# Designing a minibinder against TsaE

The surface this binder covers on TsaE, a tRNA threonylcarbamoyladenosine biosynthesis protein from Bacillales, consists of an exposed β-strand, neighboring loops and a helical patch. The binder is a 69-residue miniprotein that lays its fourth strand alongside the target's strand, with its other strands and its helix meeting the flanks. Every complex here is modeled, and every binding outcome is a prediction drawn from those models, with nothing measured.

Target sequence: MVELTFDSKSVEDTNRLAEQVARIVQPGDVLALKGDLGAGKTTFTQAFARALGVQERVNSPTFTLIKEYRGRIPLYHMDLYRLNGEEEAAALGLEEYFDGEGVCIVEWADRLGEALPKDVVHITMEETSPHTRRIRVWGTDGPGCDRVKELLEA

Starting binder: MKEVEIEVDGVYVRFEVLGEDEDELRVLVRVRDARGRVWAAIVEAPASDAEALAEKVREFIEEVRRDDR

Each trial introduces mutations into the parent sequence, meaning the best binder so far, and is judged against it.

## The paired strand and its flanks

Q: In trial 1, is the p.Ala40Ser variant a poorer binder than the parent sequence?

A: No, it is predicted to be about equivalent, and the parent sequence stays. Like alanine, serine at this fourth-strand position rests against the target's Ile66 and forms backbone hydrogen bonds with target Leu65 and Ile66. Its hydroxyl finds no partner, and the binder's Val38 loses a hydrogen bond to target Glu68 at little apparent cost.

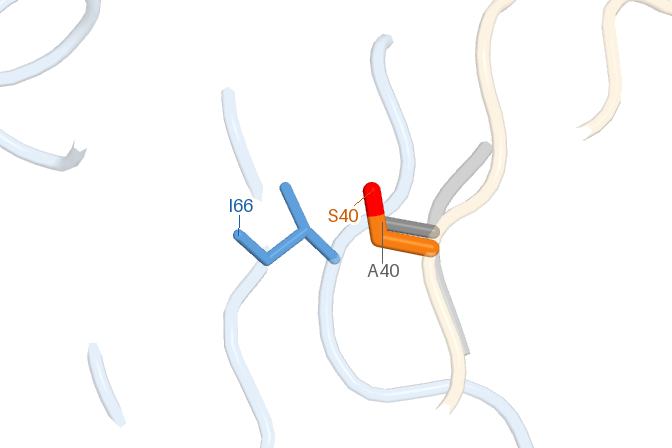
The p.Ala40Ser mutation beside target Ile66, with the old side chain in gray, the new one in orange and target residues in blue. These views use one predicted model apiece and draw its polar contacts as dashes; a bond that most other predictions lack is treated as absent in the text.

Q: Does p.Arg26Asn/p.Phe60Leu strengthen binding in trial 2?

A: No, predicted binding gets weaker, and both mutations are dropped. From the binder's third strand, Arg26 forms a salt bridge with target Glu88, hydrogen-bonds to the backbone of target Arg82 and lies against target Asn84. The binder's helix presses Phe60 onto target Phe63. Asparagine lacks arginine's reach and charge, and leucine has no ring, but the variant yields no reliable docked structure to show which matters.

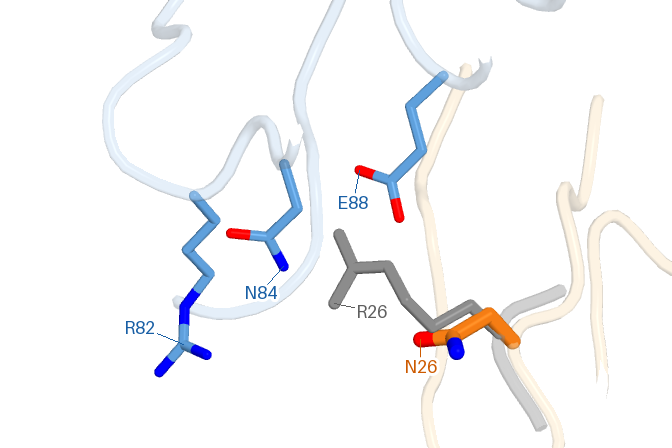
The p.Arg26Asn mutation near target Arg82, Asn84 and Glu88.

Q: Does binding survive p.Arg26Phe/p.Ala40Tyr intact in trial 3?

A: No, it is predicted to weaken, so the parent sequence stands. The binder's placement becomes uncertain. Phenylalanine cannot supply Arg26's polar bonds, and tyrosine may be too bulky where alanine met target Ile66. Either could be responsible.

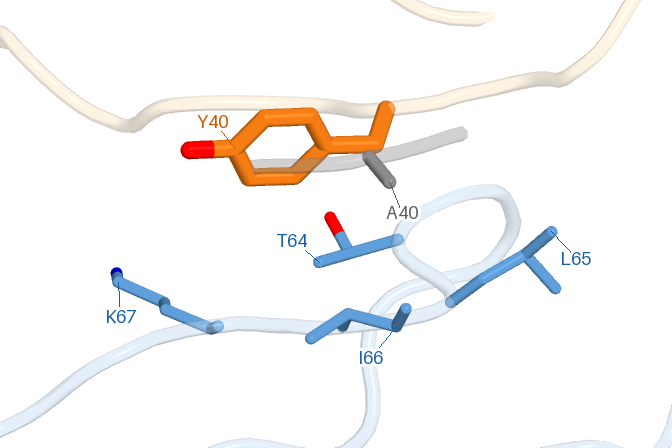
The p.Ala40Tyr mutation beside target Thr64, Leu65, Ile66 and Lys67.

Q: If trial 4's p.Glu16Gln/p.Ala40Val variant were made, would it lose grip on the target?

A: No, its grip is expected to tighten, and it becomes the parent sequence. Position 16, on the binder's second strand, only grazes target Ala91 before and after. Val40 keeps alanine's contacts, and its branched, nonpolar side chain plausibly suits both the strand and target Ile66. Elsewhere, the binder's Leu28 reaches target Ala91, its Arg35 backbone bonds to target Arg70, and its Ile42 pairs with the backbone of target Phe63. The strands seem better seated, though neither mutation can claim sole credit.

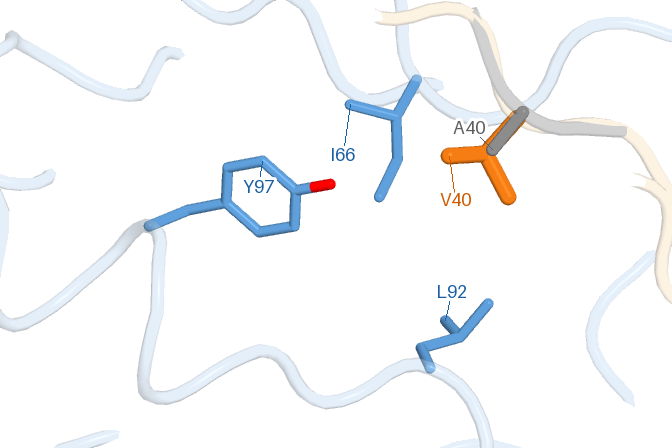
The p.Ala40Val mutation with target Ile66, Leu92 and Tyr97.

Q: In which direction does p.Arg26Glu/p.Ile42Glu shift affinity in trial 5?

A: Downward; predicted affinity drops steeply, and the variant is set aside. No dependable complex emerges. Glu26 would put a negative charge opposite target Glu88, replacing a salt bridge with repulsion. Glu42 would bring another charge to the spot where isoleucine lies against nonpolar target Leu65.

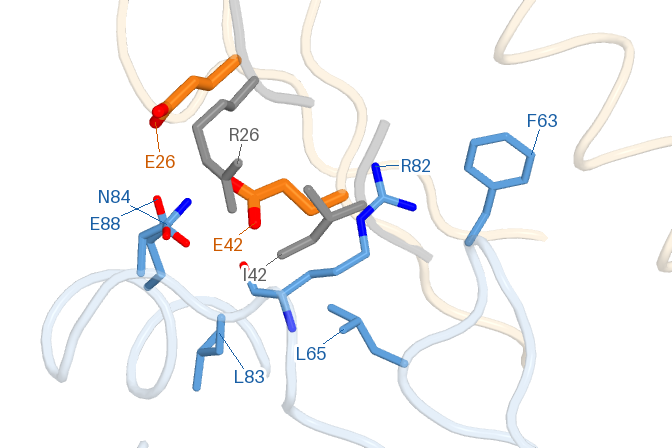
The p.Ile42Glu and p.Arg26Glu mutations among target Phe63, Leu65, Arg82 and Glu88.

Q: Is trial 6's p.Met1Trp/p.Arg26Asn variant a weaker or stronger partner for the target?

A: Much weaker, the prediction says, and it is discarded. The binder's N-terminal Met1 touches target Ala91 in the parent sequence, but the variant has no trustworthy placement. Every replacement of Arg26 has now coincided with that problem. This suggests its polar bonds anchor the complex, although a second mutation has always been present.

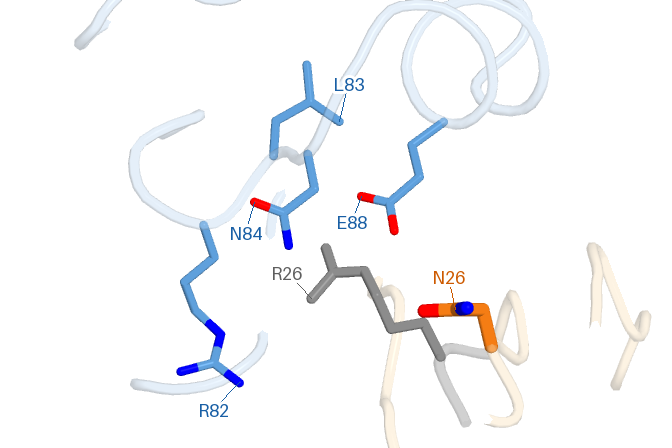
The p.Arg26Asn mutation with target Arg82, Leu83, Asn84 and Glu88.

## Around the target's Phe63

Q: In trial 7, is the p.Phe60Trp variant a poorer binder than the parent sequence?

A: No, it is predicted to be a far better binder and takes over as the parent sequence. Tryptophan keeps the helix in contact with target Phe63 and adds a hydrogen bond to target Thr64. An indole offers both a broad aromatic face and an NH donor, a likely match for this pairing of ring and hydroxyl. Here a single mutation accounts for the gain.

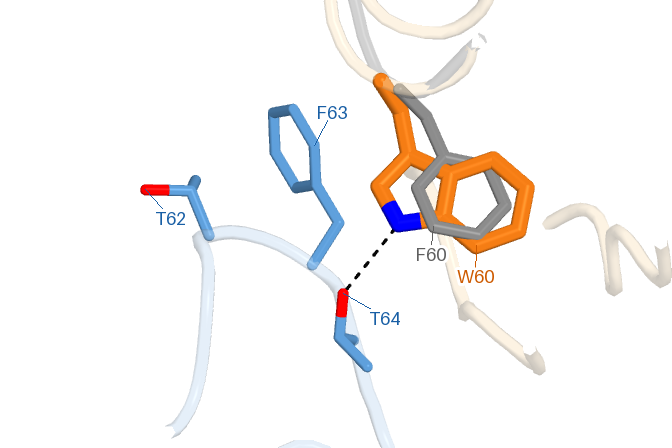
The p.Phe60Trp mutation beside target Thr62, Phe63 and Thr64.

Q: Does p.Glu20Asp/p.Ile42Leu/p.Trp60Phe strengthen binding in trial 8?

A: No, predicted binding stays about the same, and the parent sequence is kept. Back at phenylalanine, binder position 60 loses its bond to target Thr64 and only skims the loop. However, Leu42 adds contact with target Arg82 while retaining target Leu65, and the binder's Glu59 meets target Phe63. These may compensate, so tryptophan's advantage could depend on its surroundings. Binder position 20 makes no lasting contact either way.

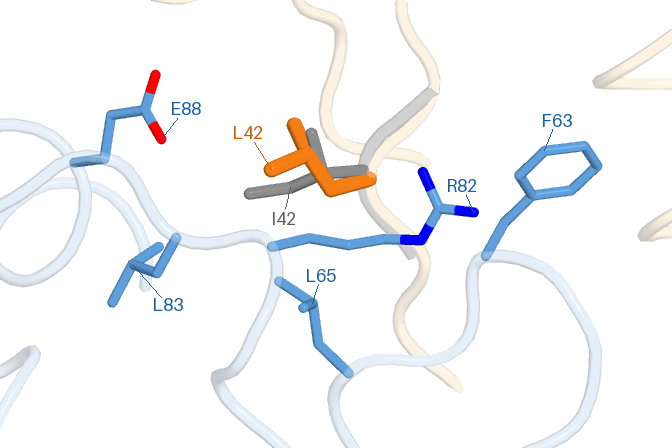
The p.Ile42Leu mutation with target Phe63, Leu65, Arg82 and Leu83.

## Along the sheet, from target Phe63 to Tyr97

Q: Does binding survive p.Leu18Val/p.Val38Ile/p.Ala41Gly intact in trial 9?

A: Yes, essentially intact in the model, though nothing is carried forward. On the binder's second strand, Val18 keeps leucine's contact with target Glu88 and adds target Ala91. On the fourth, Ile38 stays bonded to target Glu68 but loses valine's contact with target Tyr97. Gly41 lacks the methyl that met target Phe63, and the binder's Val43 and Lys56 also leave that ring. New contacts, from binder Arg26 to target Glu88 and binder Trp39 to target Thr64, may help balance the losses.

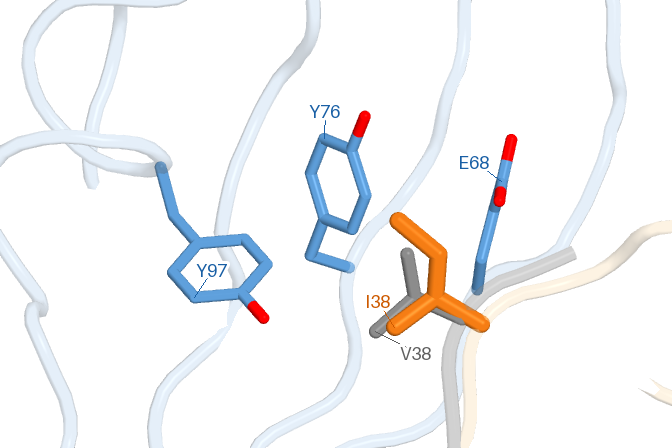
The p.Val38Ile mutation near target Glu68, Tyr76 and Tyr97.

Q: If trial 10's p.Ala41Gly/p.Ile42Leu variant were made, would it lose grip?

A: No, its predicted grip stays about the same, as does the parent sequence. Gly41 again makes only glancing contact with target Phe63, while Leu42 keeps isoleucine's contacts and extends to target Arg82. A small loss and a small gain may be canceling.

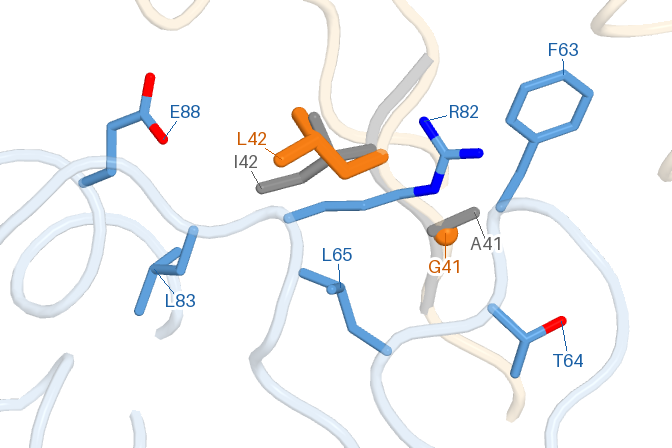
The p.Ile42Leu and p.Ala41Gly mutations with target Phe63, Thr64, Leu65 and Arg82.

Q: In which direction does p.Val38Ile/p.Ala41Gly shift affinity in trial 11?

A: Downward; computed affinity drops, and the pair is rejected. As in trial 9, Ile38 loses target Tyr97, and binder positions 41, 43 and 56 loosen from target Phe63. The binder's Trp39 gains target Thr64 and its Asp67 bonds to target Asn59, apparently without making up the difference. Trial 9 differs only by Val18, which may have cushioned these losses.

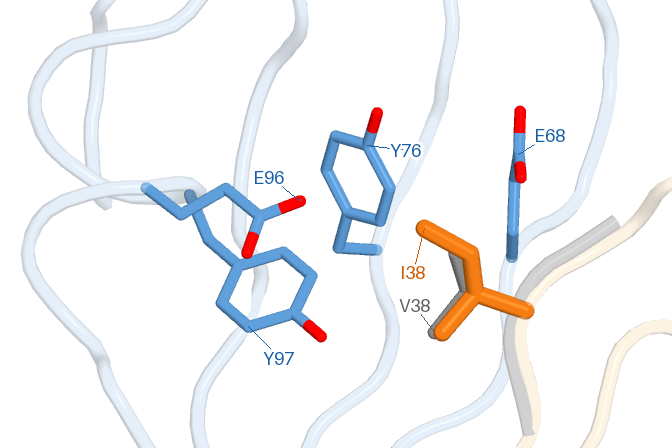
The p.Val38Ile mutation with target Glu68, Tyr76, Glu96 and Tyr97.

Q: Is trial 12's p.Leu18Met/p.Arg35Met variant a weaker or stronger partner?

A: Weaker, it appears from the model, so the parent sequence remains. Met18 keeps leucine's contact with target Glu88 and adds target Ala91. In a binder loop, Met35 preserves arginine's backbone bond to target Arg70. The contacts do not explain the decline.

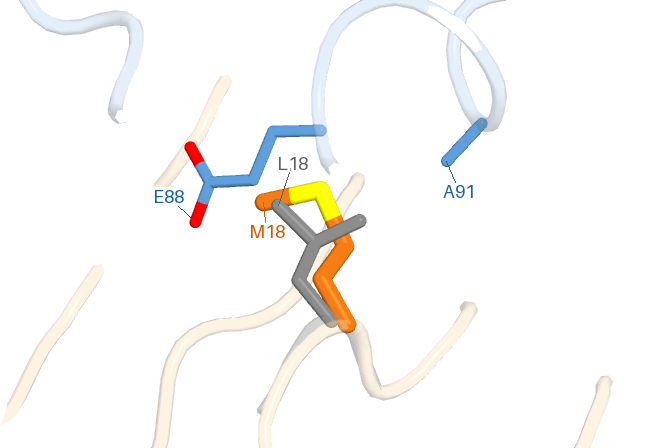
The p.Leu18Met mutation beside target Glu88 and Ala91.

Q: In trial 13, is the p.Gly19Lys/p.Ile42Leu variant a poorer binder than the parent sequence?

A: No, it is predicted to be a better binder and becomes the new parent sequence. Leu42 reproduces isoleucine's contacts with target Phe63 and Leu65, and binder position 19 has no persistent target contact as either residue. Replacing glycine might steady the binder's second strand, but the interface itself offers no explanation.

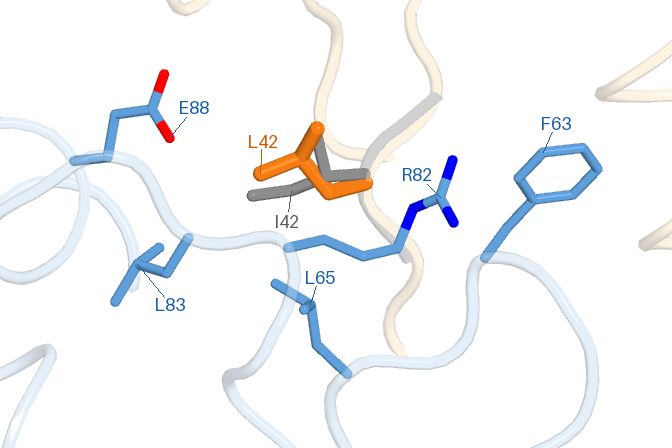
The p.Ile42Leu mutation among target Phe63, Leu65, Arg82, Leu83 and Glu88.

## The target's helical patch and the adjoining strand

Q: Does p.Met1Ser/p.Arg30Phe/p.Asp68Ser strengthen binding in trial 14?

A: Yes, it strengthens predicted binding, and all three mutations join the parent sequence. On the binder's third strand, Arg30 hydrogen-bonds to the backbone of target Ala91 and Leu92, whereas Phe30 merely brushes them, so those bonds look dispensable. Binder positions 1 and 68 have no stable target contact before or after. Meanwhile, the binder's Gly36 backbone bonds to target Arg70 and its Leu42 reaches target Leu83. A subtle reseating may underlie the gain, which cannot be assigned to one mutation.

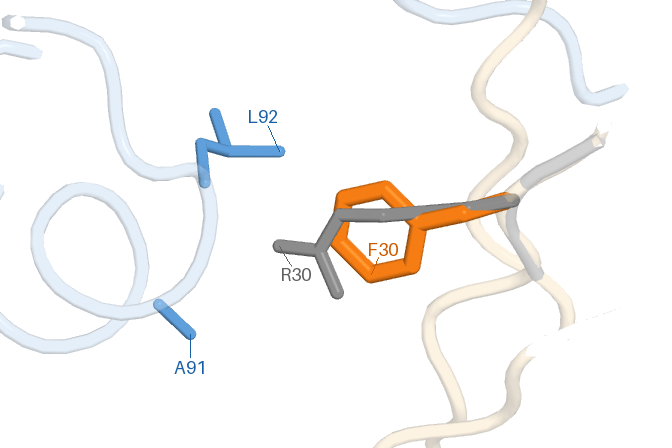
The p.Arg30Phe mutation beside target Ala91 and Leu92.

Q: Does binding survive p.Val38Ile/p.Ala52Leu/p.Glu62Gly intact in trial 15?

A: Yes, predicted binding holds about level, and the parent sequence is retained. This time Ile38 preserves valine's contact with target Tyr97 as well as the bonds to target Glu68. Positions 52 and 62, on the binder's helix, do not engage the target consistently in either version.

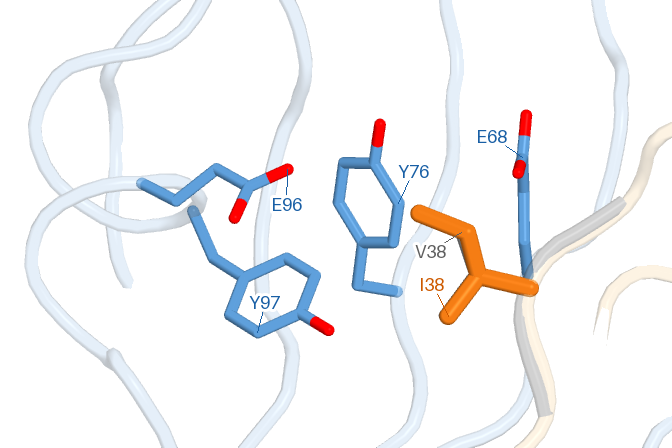
The p.Val38Ile mutation near target Glu68, Tyr76, Glu96 and Tyr97.

Q: If trial 16's p.Phe30His/p.Ala41Gly/p.Leu42Ile variant were made, would it lose grip?

A: Yes, its grip is expected to loosen, and it goes no further. His30 touches target Ala91 and Leu92 as lightly as phenylalanine does. Gly41 gives up close contact with target Phe63, and Ile42 keeps target Leu65 but loses target Leu83. These nonpolar losses may outweigh the binder's closer fit of Arg26 against target Glu88.

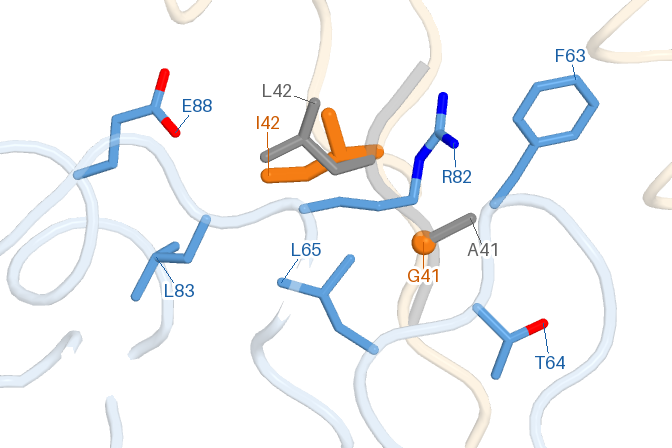
The p.Leu42Ile and p.Ala41Gly mutations with target Phe63, Thr64, Leu65 and Leu83.

Q: In which direction does p.Leu18Val/p.Val38Ile shift affinity in trial 17?

A: Neither direction; predicted affinity is about unchanged, and the parent sequence stays. Val18 still meets target Glu88, and Ile38 still meets target Glu68 and Tyr97. The binder's Leu42 trades target Leu83 for target Arg82. Both conservative swaps seem tolerated here without offering an advantage.

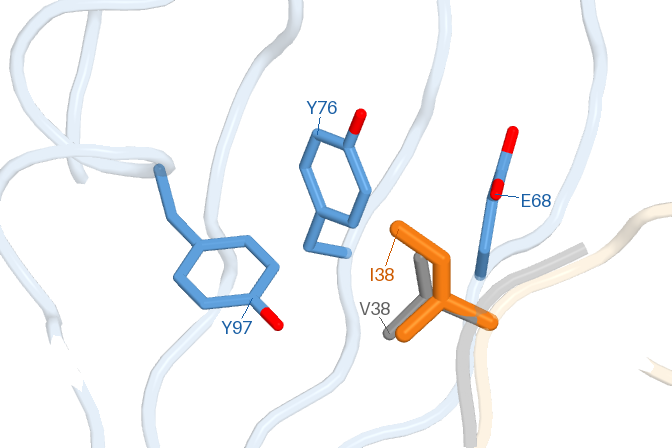
The p.Val38Ile mutation beside target Glu68, Tyr76 and Tyr97.

## The whole interface

The best design comes from trial 14 and is predicted to bind far better than the starting binder. It carries p.Met1Ser/p.Glu16Gln/p.Gly19Lys/p.Arg30Phe/p.Ala40Val/p.Ile42Leu/p.Phe60Trp/p.Asp68Ser.

Final binder: SKEVEIEVDGVYVRFQVLKEDEDELRVLVFVRDARGRVWVALVEAPASDAEALAEKVREWIEEVRRDSR

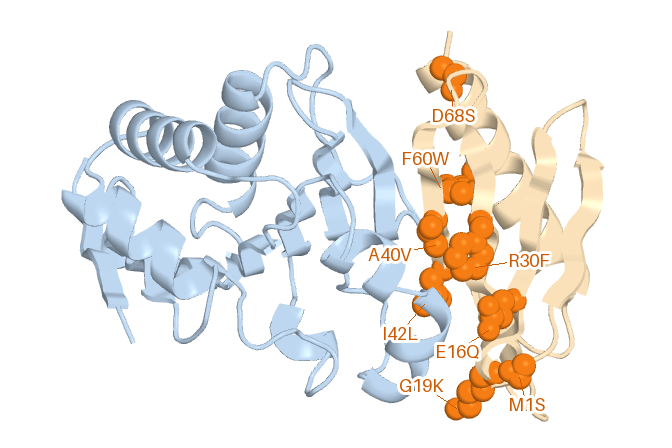
The final complex, with the target in pale blue, the binder in pale orange and side chains that differ from the start as orange spheres.

The predictions favor a binder strand that pairs with the target backbone from Phe63 to Glu68 and presents modest nonpolar side chains: valine or isoleucine at 38 toward target Tyr97, valine at 40 against target Ile66, and leucine at 42 against target Leu65 and Leu83. Around target Phe63, they favor the binder's Ala41, Val43 and Lys56, together with Trp60, which also bonds to target Thr64 and gives the clearest single predicted gain.

On the flanks, the models favor keeping binder Arg26 opposite target Glu88 and binder Leu28 on target Ala91 and Leu92. The final design also retains salt bridges from binder Arg37 to target Glu56 and binder Asp67 to target Lys67, though neither is tested directly.

The predictions argue against replacing Arg26, placing a bulky ring at binder position 40 or putting an acid at 42, with the caveat that each comes from combined mutations. Glycine at binder position 41 is sometimes tolerated, but it loosens contact with target Phe63 and never appears in an improved design.